Side-chain substitutions in a nanobody directed at Sphingomonas ParE

The target is the plasmid stabilization system protein ParE from Sphingomonas, modelled with this sequence: MPRLIWSPAALDDLDAIDAYFLEHDVPASNVFRALDRVAHRLLDYPRLGRALSEPFRVMGVRGTDYILIYRLRDEGVEIVRIRHGREDWLGQVEAEL

The starting binder is a nanobody of 122 residues: EVQLVESGGGLVQPGGSLTLSCAASGFSIRYYGMAWYRQAPGKKRELVAGINVLRVTYYMDSVKGRFTISRDNAKNSVYLQMNSLRAEDTAVYYCAATRSFDVTREELYDYWGQGTLVTVSS

Modelled complex:
């Protein structure tokens, strides 16, 4: 069964998103629900996102300004980062390699 | 050594409330889906509530609107707020952890606590 793997950096991104919404007194639940829907789709269709610089793919989180940066693994899909769509996420992903 | 330790169980009257806590040690829950299961005497263990890595929650039908699962990754803890308790909620409640994104599949749970008894009785 394919697995969804969360990199430490992606989990830090989740924590930062949660902290941002908490700081501004806005519920983050819509963003996390949208992330959940996209994550389930990537398990079913791992190549659904757009290919970028090898080995990374990108997928927009519908209904939000966030994107998922991920890659294929033997055992499934690894979520590498969760970025706001107006950030320089490509440069950040390459620096992590 | 991985441990999940439940607390907060006890005797409560119908209509009352309890908060269950689950403290994890030996691993970080931030990588795990977490759940509460319960087992009444002579019955199969059943999922009560689950919460995945994205904090999305799942509830069995009979507890929706009455129970709330939450997680505090900084404290490495999971909670179950139980309101409007009924006699049929009487059971041993177990905390459990899975690396699966699907928190609803009991067979994918790696770690289990010892359980805490909740008794709802007048």
């Amino acid at each position: 069964m394919p697995r969804l793997i969360w990199s430490p950096a992606a989990l830090d991104d989740l924590d930062a998103i949660d902290a941002y919404f908490l700081e501004h007194d806005v519920p983050a639940s819509n963003v996390f629900r949208a992330l959940d829907r996209v994550a389930h789709r990537l398990l079913d269709y791992p190549r659904l996102g757009r290919a970028l610089s090898e080995p990374f793919r990108v997928m927009g989180v519908r209904g939000t300004d966030y994107i998922l940066i991920y890659r294929l693994r033997d055992e499934g899909v690894e979520i590498v980062r969760i970025r706001h769509g107006r950030e320089d996420w490509l440069g950040q992903v390459e620096a992590e390699l | 050594e991985v441990q999940l330790v439940e607390s907060g169980g006890g005797l409560v009257q119908p209509g009352g409330s309890l908060t269950l806590s689950c403290a994890a040690s030996g691993f970080s829950i931030r990588y795990y889906g977490m759940a509460w299961y319960r087992q009444a005497p002579g019955k199969k263990r059943e999922l009560v509530a689950g919460i995945n890595v994205l904090r999305v929650t799942y509830y069995m039908d009979s507890v929706k609107g009455r129970f709330t699962i939450s997680r505090d990754n900084a404290k490495n803890s999971v909670y179950l707020q139980m309101n409007s308790l009924r006699a049929e909620d009487t059971a041993v409640y177990y905390c459990a952890a899975t690396r699966s994104f699907d928190v609803t599949r009991e067979e994918l749970y790696d770690y289990w606590g010892q359980g805490t008894l909740v008794t709802v009785s007048s």

Numbering runs sequentially along each chain and follows no antibody scheme. The site on ParE comprises an N-terminal strand bearing Leu4 and Trp6, an acidic helical stretch from Pro8 to Asp18, and another helical stretch from Phe32 to Leu43. The binder's CDR1 meets the acidic stretch, CDR2 reaches all three elements, and CDR3 lies against the strand and the later helix. Every structure and outcome described here reflects a computational prediction of the interface, and none is a laboratory measurement. Each step is compared with the parent, the best design so far.

1. The L108F variant is assessed first, and its predicted binding is on par with the parent's. Leu108 in CDR3 has no steady partner, whereas phenylalanine rests against target Met1 and Arg3. Binder Arg30, Val53 and Tyr58 gain contacts, but Arg55 loses its salt bridge to target Asp15. These changes may offset one another, and the parent is retained.

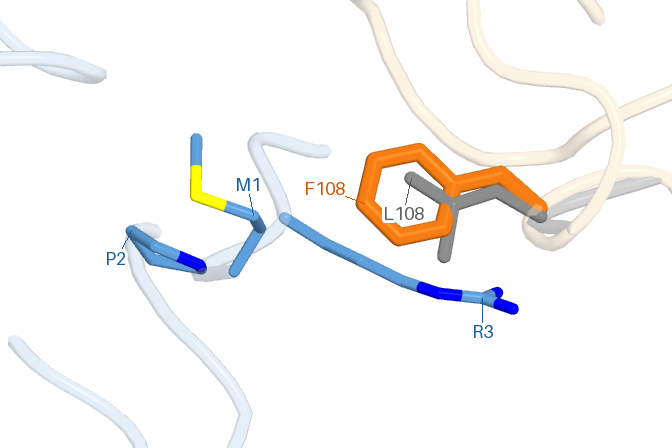
L108F near target Met1 and Arg3, with the old binder laid onto the new pose; the old side chain is gray, the new one orange and target residues blue. Throughout, dashed lines are the polar contacts of just the one model drawn; some don't hold up in repeat predictions, and the text doesn't count them.

2. Following R55G and F101T, the nanobody is expected to bind far less tightly. In the parent, Arg55 pairs with target Asp15 and leans on Phe32, while Phe101 sits among target Leu4, Asp36, Ala39, His40 and Leu43. The variant cannot be placed reliably, plausibly because large contacting side chains are removed, and it is discarded.

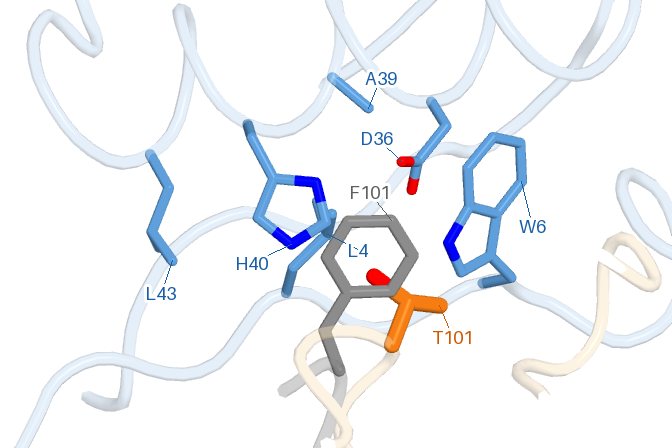
F101T among target Leu4, Trp6, Asp36, Ala39, His40 and Leu43.

3. With R30Y and V56I installed, the design is predicted to be a far inferior binder and is set aside. Arg30 originally lies against target Leu11 and forms salt bridges with Asp12 and Asp15, while Val56 touches target Asp36. No dependable arrangement of the complex emerges, and this step alone cannot apportion the loss.

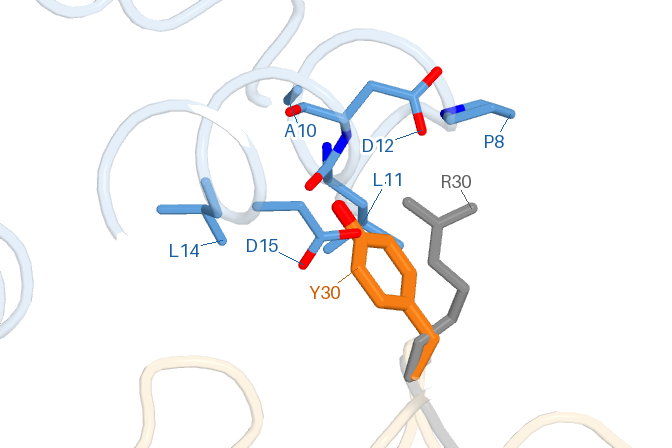
R30Y near target Leu11, Asp12 and Asp15, with the variant laid onto the earlier design's pose.

4. Taken together, Y31K and V53Y appear to disfavor modelled binding strongly, and neither is kept. Binder Tyr31 and Val53 cover target Leu11 and Trp6, respectively. Lysine may suit this nonpolar surface poorly, or tyrosine may crowd the tryptophan, but the variant's position is too uncertain to support either reading.

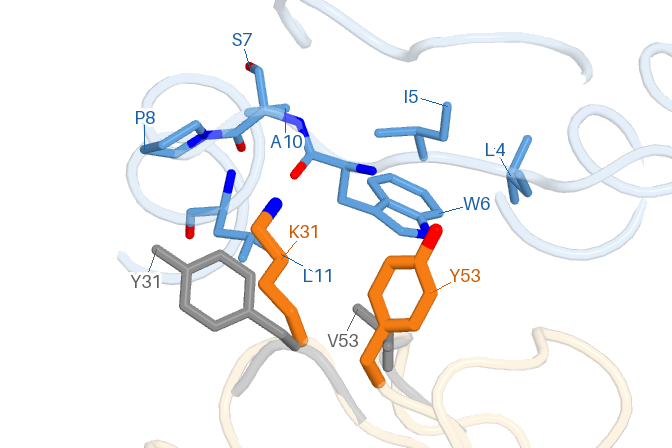
V53Y and Y31K near target Trp6, Pro8 and Leu11, with the variant laid onto the earlier design's pose.

5. In mutant R30Y, predicted binding is diminished, so the parent stands. Tyr30 keeps the contact with target Leu11 and hydrogen-bonds to its backbone and to Asp15, but the salt bridges disappear. Contacts gained by binder Val53, Tyr58 and Phe101 do not compensate, which suggests that this acidic patch prefers a positive charge to a neutral donor.

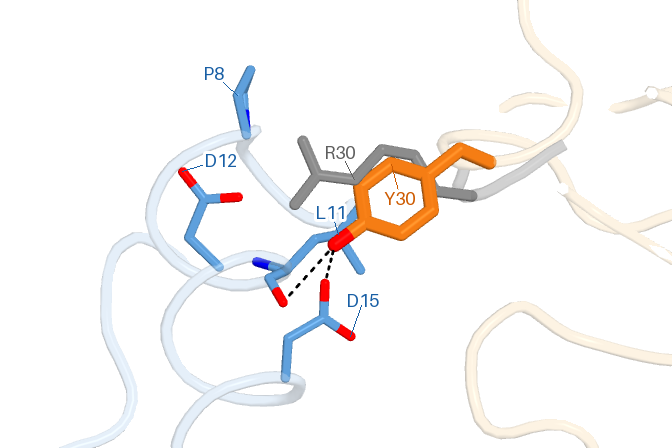
R30Y beside target Pro8, Leu11, Asp12 and Asp15.

6. The variant assessed here is L54V, and its computed binding is far stronger than the parent's. Leu54 in CDR2 contacts target Trp6, Leu14, Leu35 and Asp36; valine keeps all but Leu35. Meanwhile Arg55 gains a salt bridge to target Asp18, Val56 reaches target Arg33, and Phe101 meets target Trp6. The shorter side chain may let its neighbours settle closer, and this variant becomes the parent.

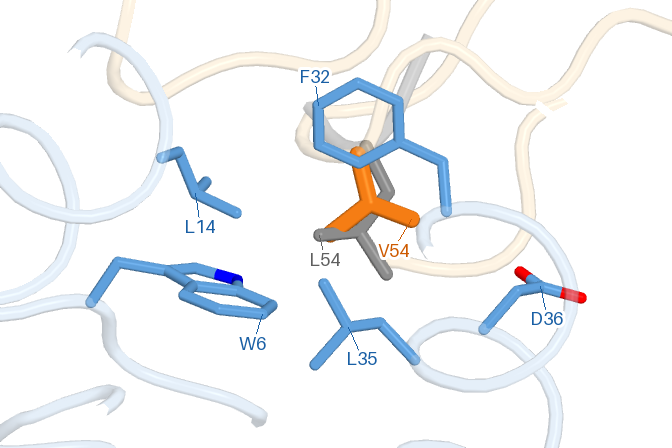
L54V among target Trp6, Leu14, Phe32, Leu35 and Asp36.

7. Following V56I, the nanobody is predicted to hold the target far less tightly, and valine stays. Val56 lies against target Arg33 and Asp36, whereas the isoleucine variant has no well-defined placement. Its longer branched shape may fit badly, although the contacts do not explain so large an effect.

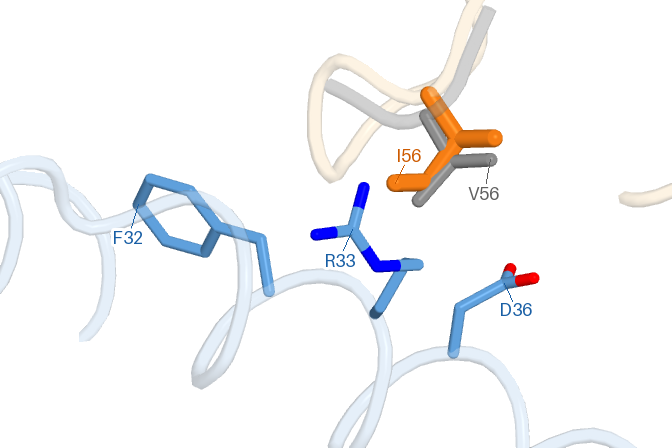
V56I beside target Phe32, Arg33 and Asp36.

8. With V56Y and S100D installed, the design is expected to prove a superior binder, and both substitutions are carried forward. Tyr56 retains target Arg33 and Asp36 and adds Phe32, while binder Tyr58 gains a hydrogen bond to Asp36. Position 100 has no steady target contact before or after. Aromatic packing is a plausible explanation, but neither substitution is tested alone.

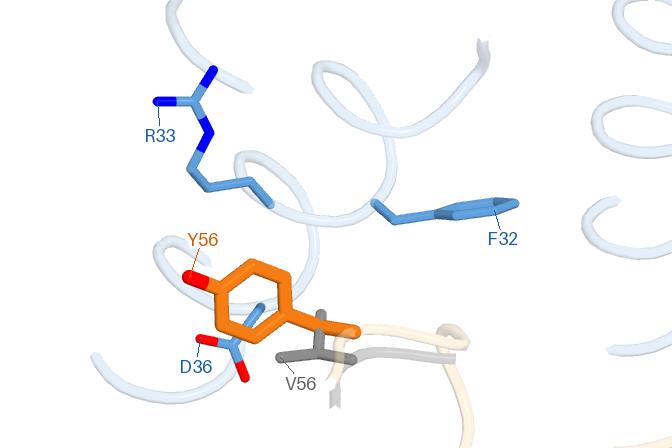
V56Y beside target Phe32, Arg33 and Asp36.

9. Taken on its own, R99K appears neutral for predicted binding, and the parent is unchanged. Arg99 in CDR3 sits near the like charge of target Arg3, which lysine only grazes. The positive charge is conserved and neither residue makes a clearly favorable contact, which may explain the indifference.

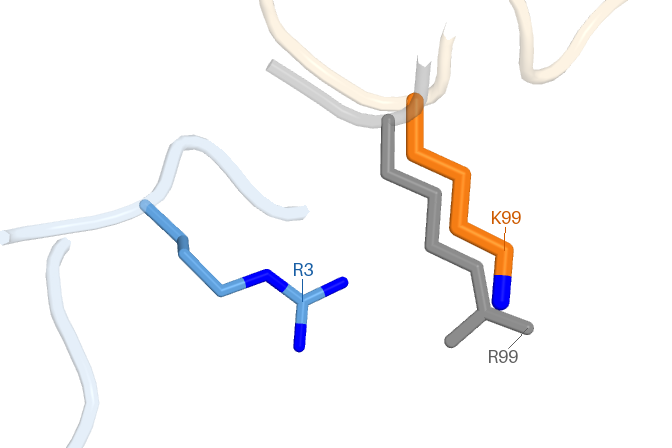
R99K beside target Arg3.

10. In the mutant carrying R55G and Y56I, computed binding is greatly diminished. Glycine removes the side chain that engages target Leu14, Asp15 and Phe32, and isoleucine replaces the ring lying across Phe32, Arg33 and Asp36. Either could unsettle CDR2, but no trustworthy geometry is obtained. The pair is dropped.

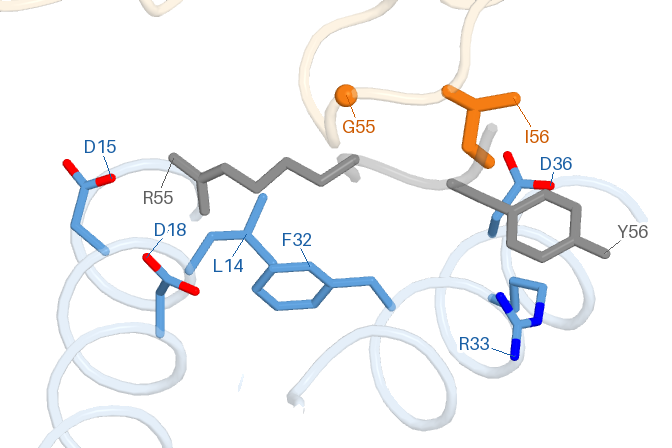
Y56I and R55G near target Leu14, Asp15, Phe32, Arg33 and Asp36.

11. This step assesses V54M with F101S, and predicted binding is far weaker than that of the parent, which is kept. There, Val54 nestles against target Trp6, Leu14, Leu35 and Asp36, and Phe101 against Leu4, Trp6, Asp36, Ala39 and His40. Methionine may be too long or serine too small and polar; the variant's binding mode remains unresolved.

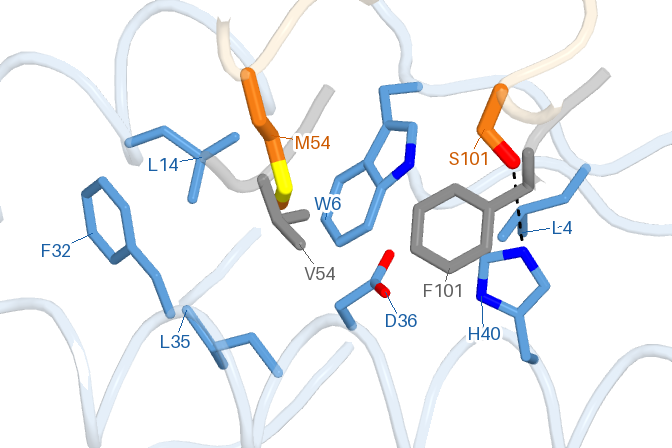
F101S and V54M among target Leu4, Trp6, Leu14, Leu35, Asp36 and His40.

12. Following R55N, the nanobody is expected to bind much less tightly, so arginine remains. Asn55 still touches target Phe32 but loses Leu14 and the Asp15 salt bridge. Binder Arg99 no longer lies near target Arg3, but this brings no rescue. Since step 1 tolerates loss of the same bridge, arginine's reach and packing probably matter alongside its charge.

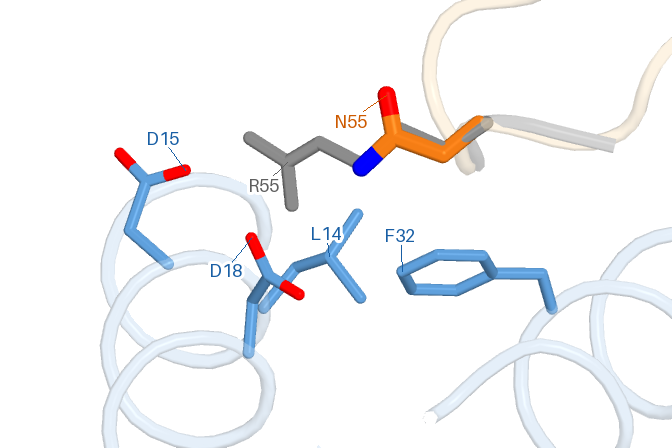
R55N near target Leu14, Asp15, Asp18 and Phe32.

13. With R30Y installed in the current parent, the design is predicted to be a far inferior binder and is not adopted. Tyr30 rests on target Leu11 and hydrogen-bonds to its backbone, Asp12 and Asp15. Arginine's partners are thus all still engaged, yet, as in step 5, hydrogen bonds seem a poor replacement for salt bridges.

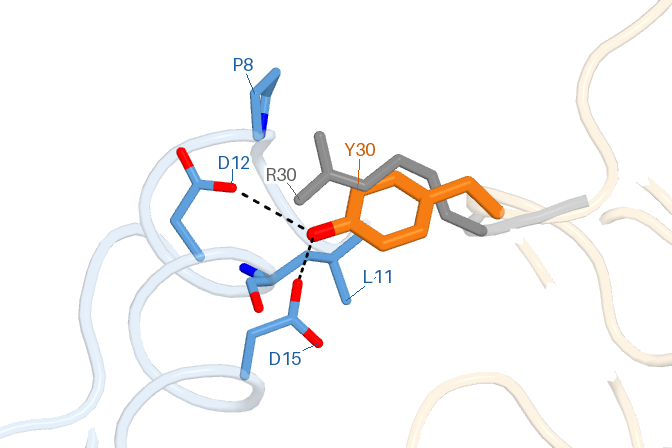
R30Y with target Pro8, Leu11, Asp12 and Asp15.

14. Taken on its own, V53G appears to disfavor computed binding severely, and valine is retained. Val53 lies on target Trp6, and without its side chain the complex cannot be modelled with confidence. Glycine may both uncover the indole ring and make CDR2 too flexible.

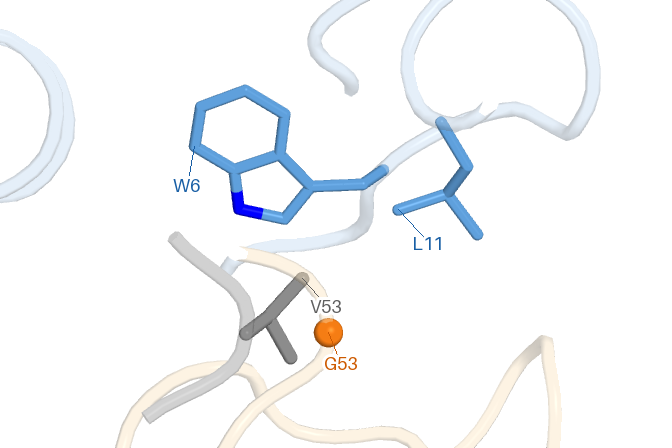
V53G beside target Trp6 and Leu11.

15. In the mutant combining V54I and R55L, predicted binding is sharply diminished, and the parent stands. Ile54 keeps valine's partners, whereas Leu55 holds target Phe32 but loses Leu14 and Asp15. Binder Arg30 and Val53 gain contacts with target Leu11, but Arg30 loses its bridge to Asp12 and Tyr56 leaves Phe32. The resemblance to step 12 implicates position 55, without excluding a cost from isoleucine.

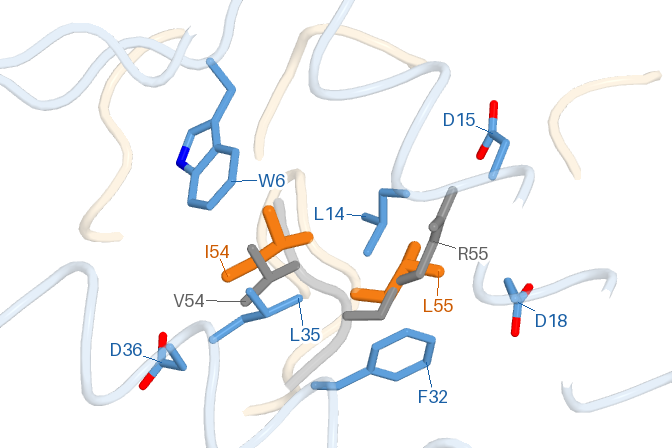
V54I and R55L among target Trp6, Leu14, Asp15, Phe32, Leu35 and Asp36.

16. The variant assessed here carries R30I and Y56N, and its modelled binding is far weaker than the parent's. Ile30 merely brushes target Asp15, giving up the salt bridges and Leu11. Asn56 touches and hydrogen-bonds to target Asp36 but loses Phe32 and Arg33, and binder Tyr58 loses its own bond to Asp36. Both positions may contribute, and neither substitution is kept.

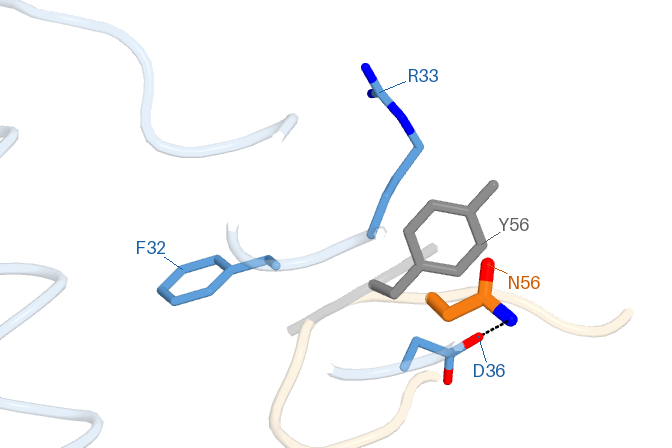
Y56N beside target Phe32, Arg33 and Asp36.

17. Following R30M and R105F, the nanobody is predicted to bind far less tightly, and the pair is rejected. Met30 preserves the contact with target Leu11 but cannot form ion pairs with the aspartates. In CDR3, Phe105 loses the contact that arginine makes with target Met1. The result fits a need for charge at position 30, although the effects are not separated.

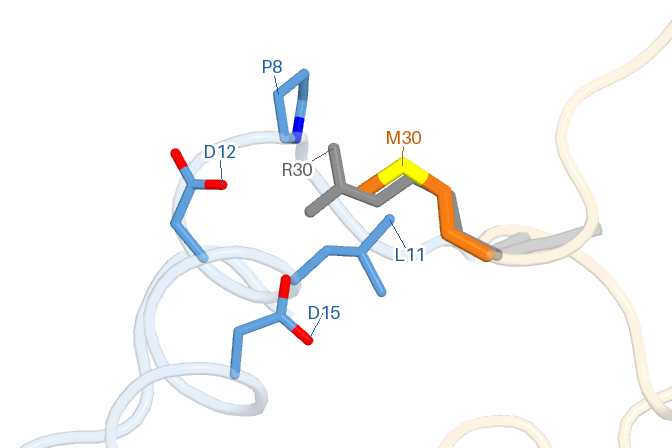
R30M beside target Pro8, Leu11, Asp12 and Asp15.

18. With Y31H and V53T installed, the design is expected to prove a much poorer binder, leaving the parent in place. Tyr31 and Val53 rest on target Leu11 and Trp6, and more polar replacements may suit these surfaces less well, even though threonine resembles valine in shape. The variant's placement is too doubtful to confirm this.

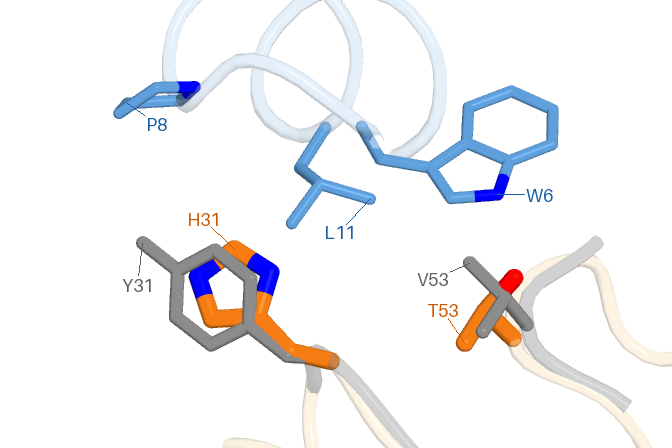
Y31H and V53T near target Trp6, Pro8 and Leu11, with the variant laid onto the earlier design's pose.

The best design overall is that of step 8, which carries L54V, V56Y and S100D. Its interface is modelled with confidence, and its predicted binding is far stronger than that of the starting nanobody.

Its sequence is: EVQLVESGGGLVQPGGSLTLSCAASGFSIRYYGMAWYRQAPGKKRELVAGINVVRYTYYMDSVKGRFTISRDNAKNSVYLQMNSLRAEDTAVYYCAATRDFDVTREELYDYWGQGTLVTVSS

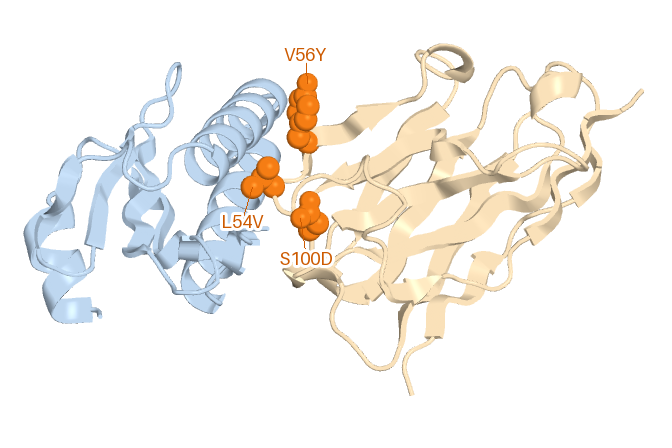
The whole final complex, with the target pale blue, the binder pale orange and side chains that differ from the start as orange spheres.

Against this site, the predictions favor long, positively charged side chains facing the acidic helix: binder Arg30 for target Asp12 and Asp15, and binder Arg55 for Asp15 and the adjacent Leu14 and Phe32. Over target Trp6 they favor compact hydrophobic residues, with valine preferred to glycine at binder position 53 and to leucine at 54. Tyrosine at 56 spans target Phe32, Arg33 and Asp36, although its benefit is seen only alongside Asp100. Binder Phe101 and Tyr31 supply further aromatic packing, but are altered only in pairs with other positions, while Asn52 and Tyr58 hydrogen-bond to target Asp36 and remain untested.

The substitutions tried at binder positions 99 and 108 make little computed difference. What the predictions chiefly disfavor is a neutral residue at 30 or 55, glycine at 53 and isoleucine at 56, and, less certainly, small or more polar replacements for the rings at 31, 56 and 101.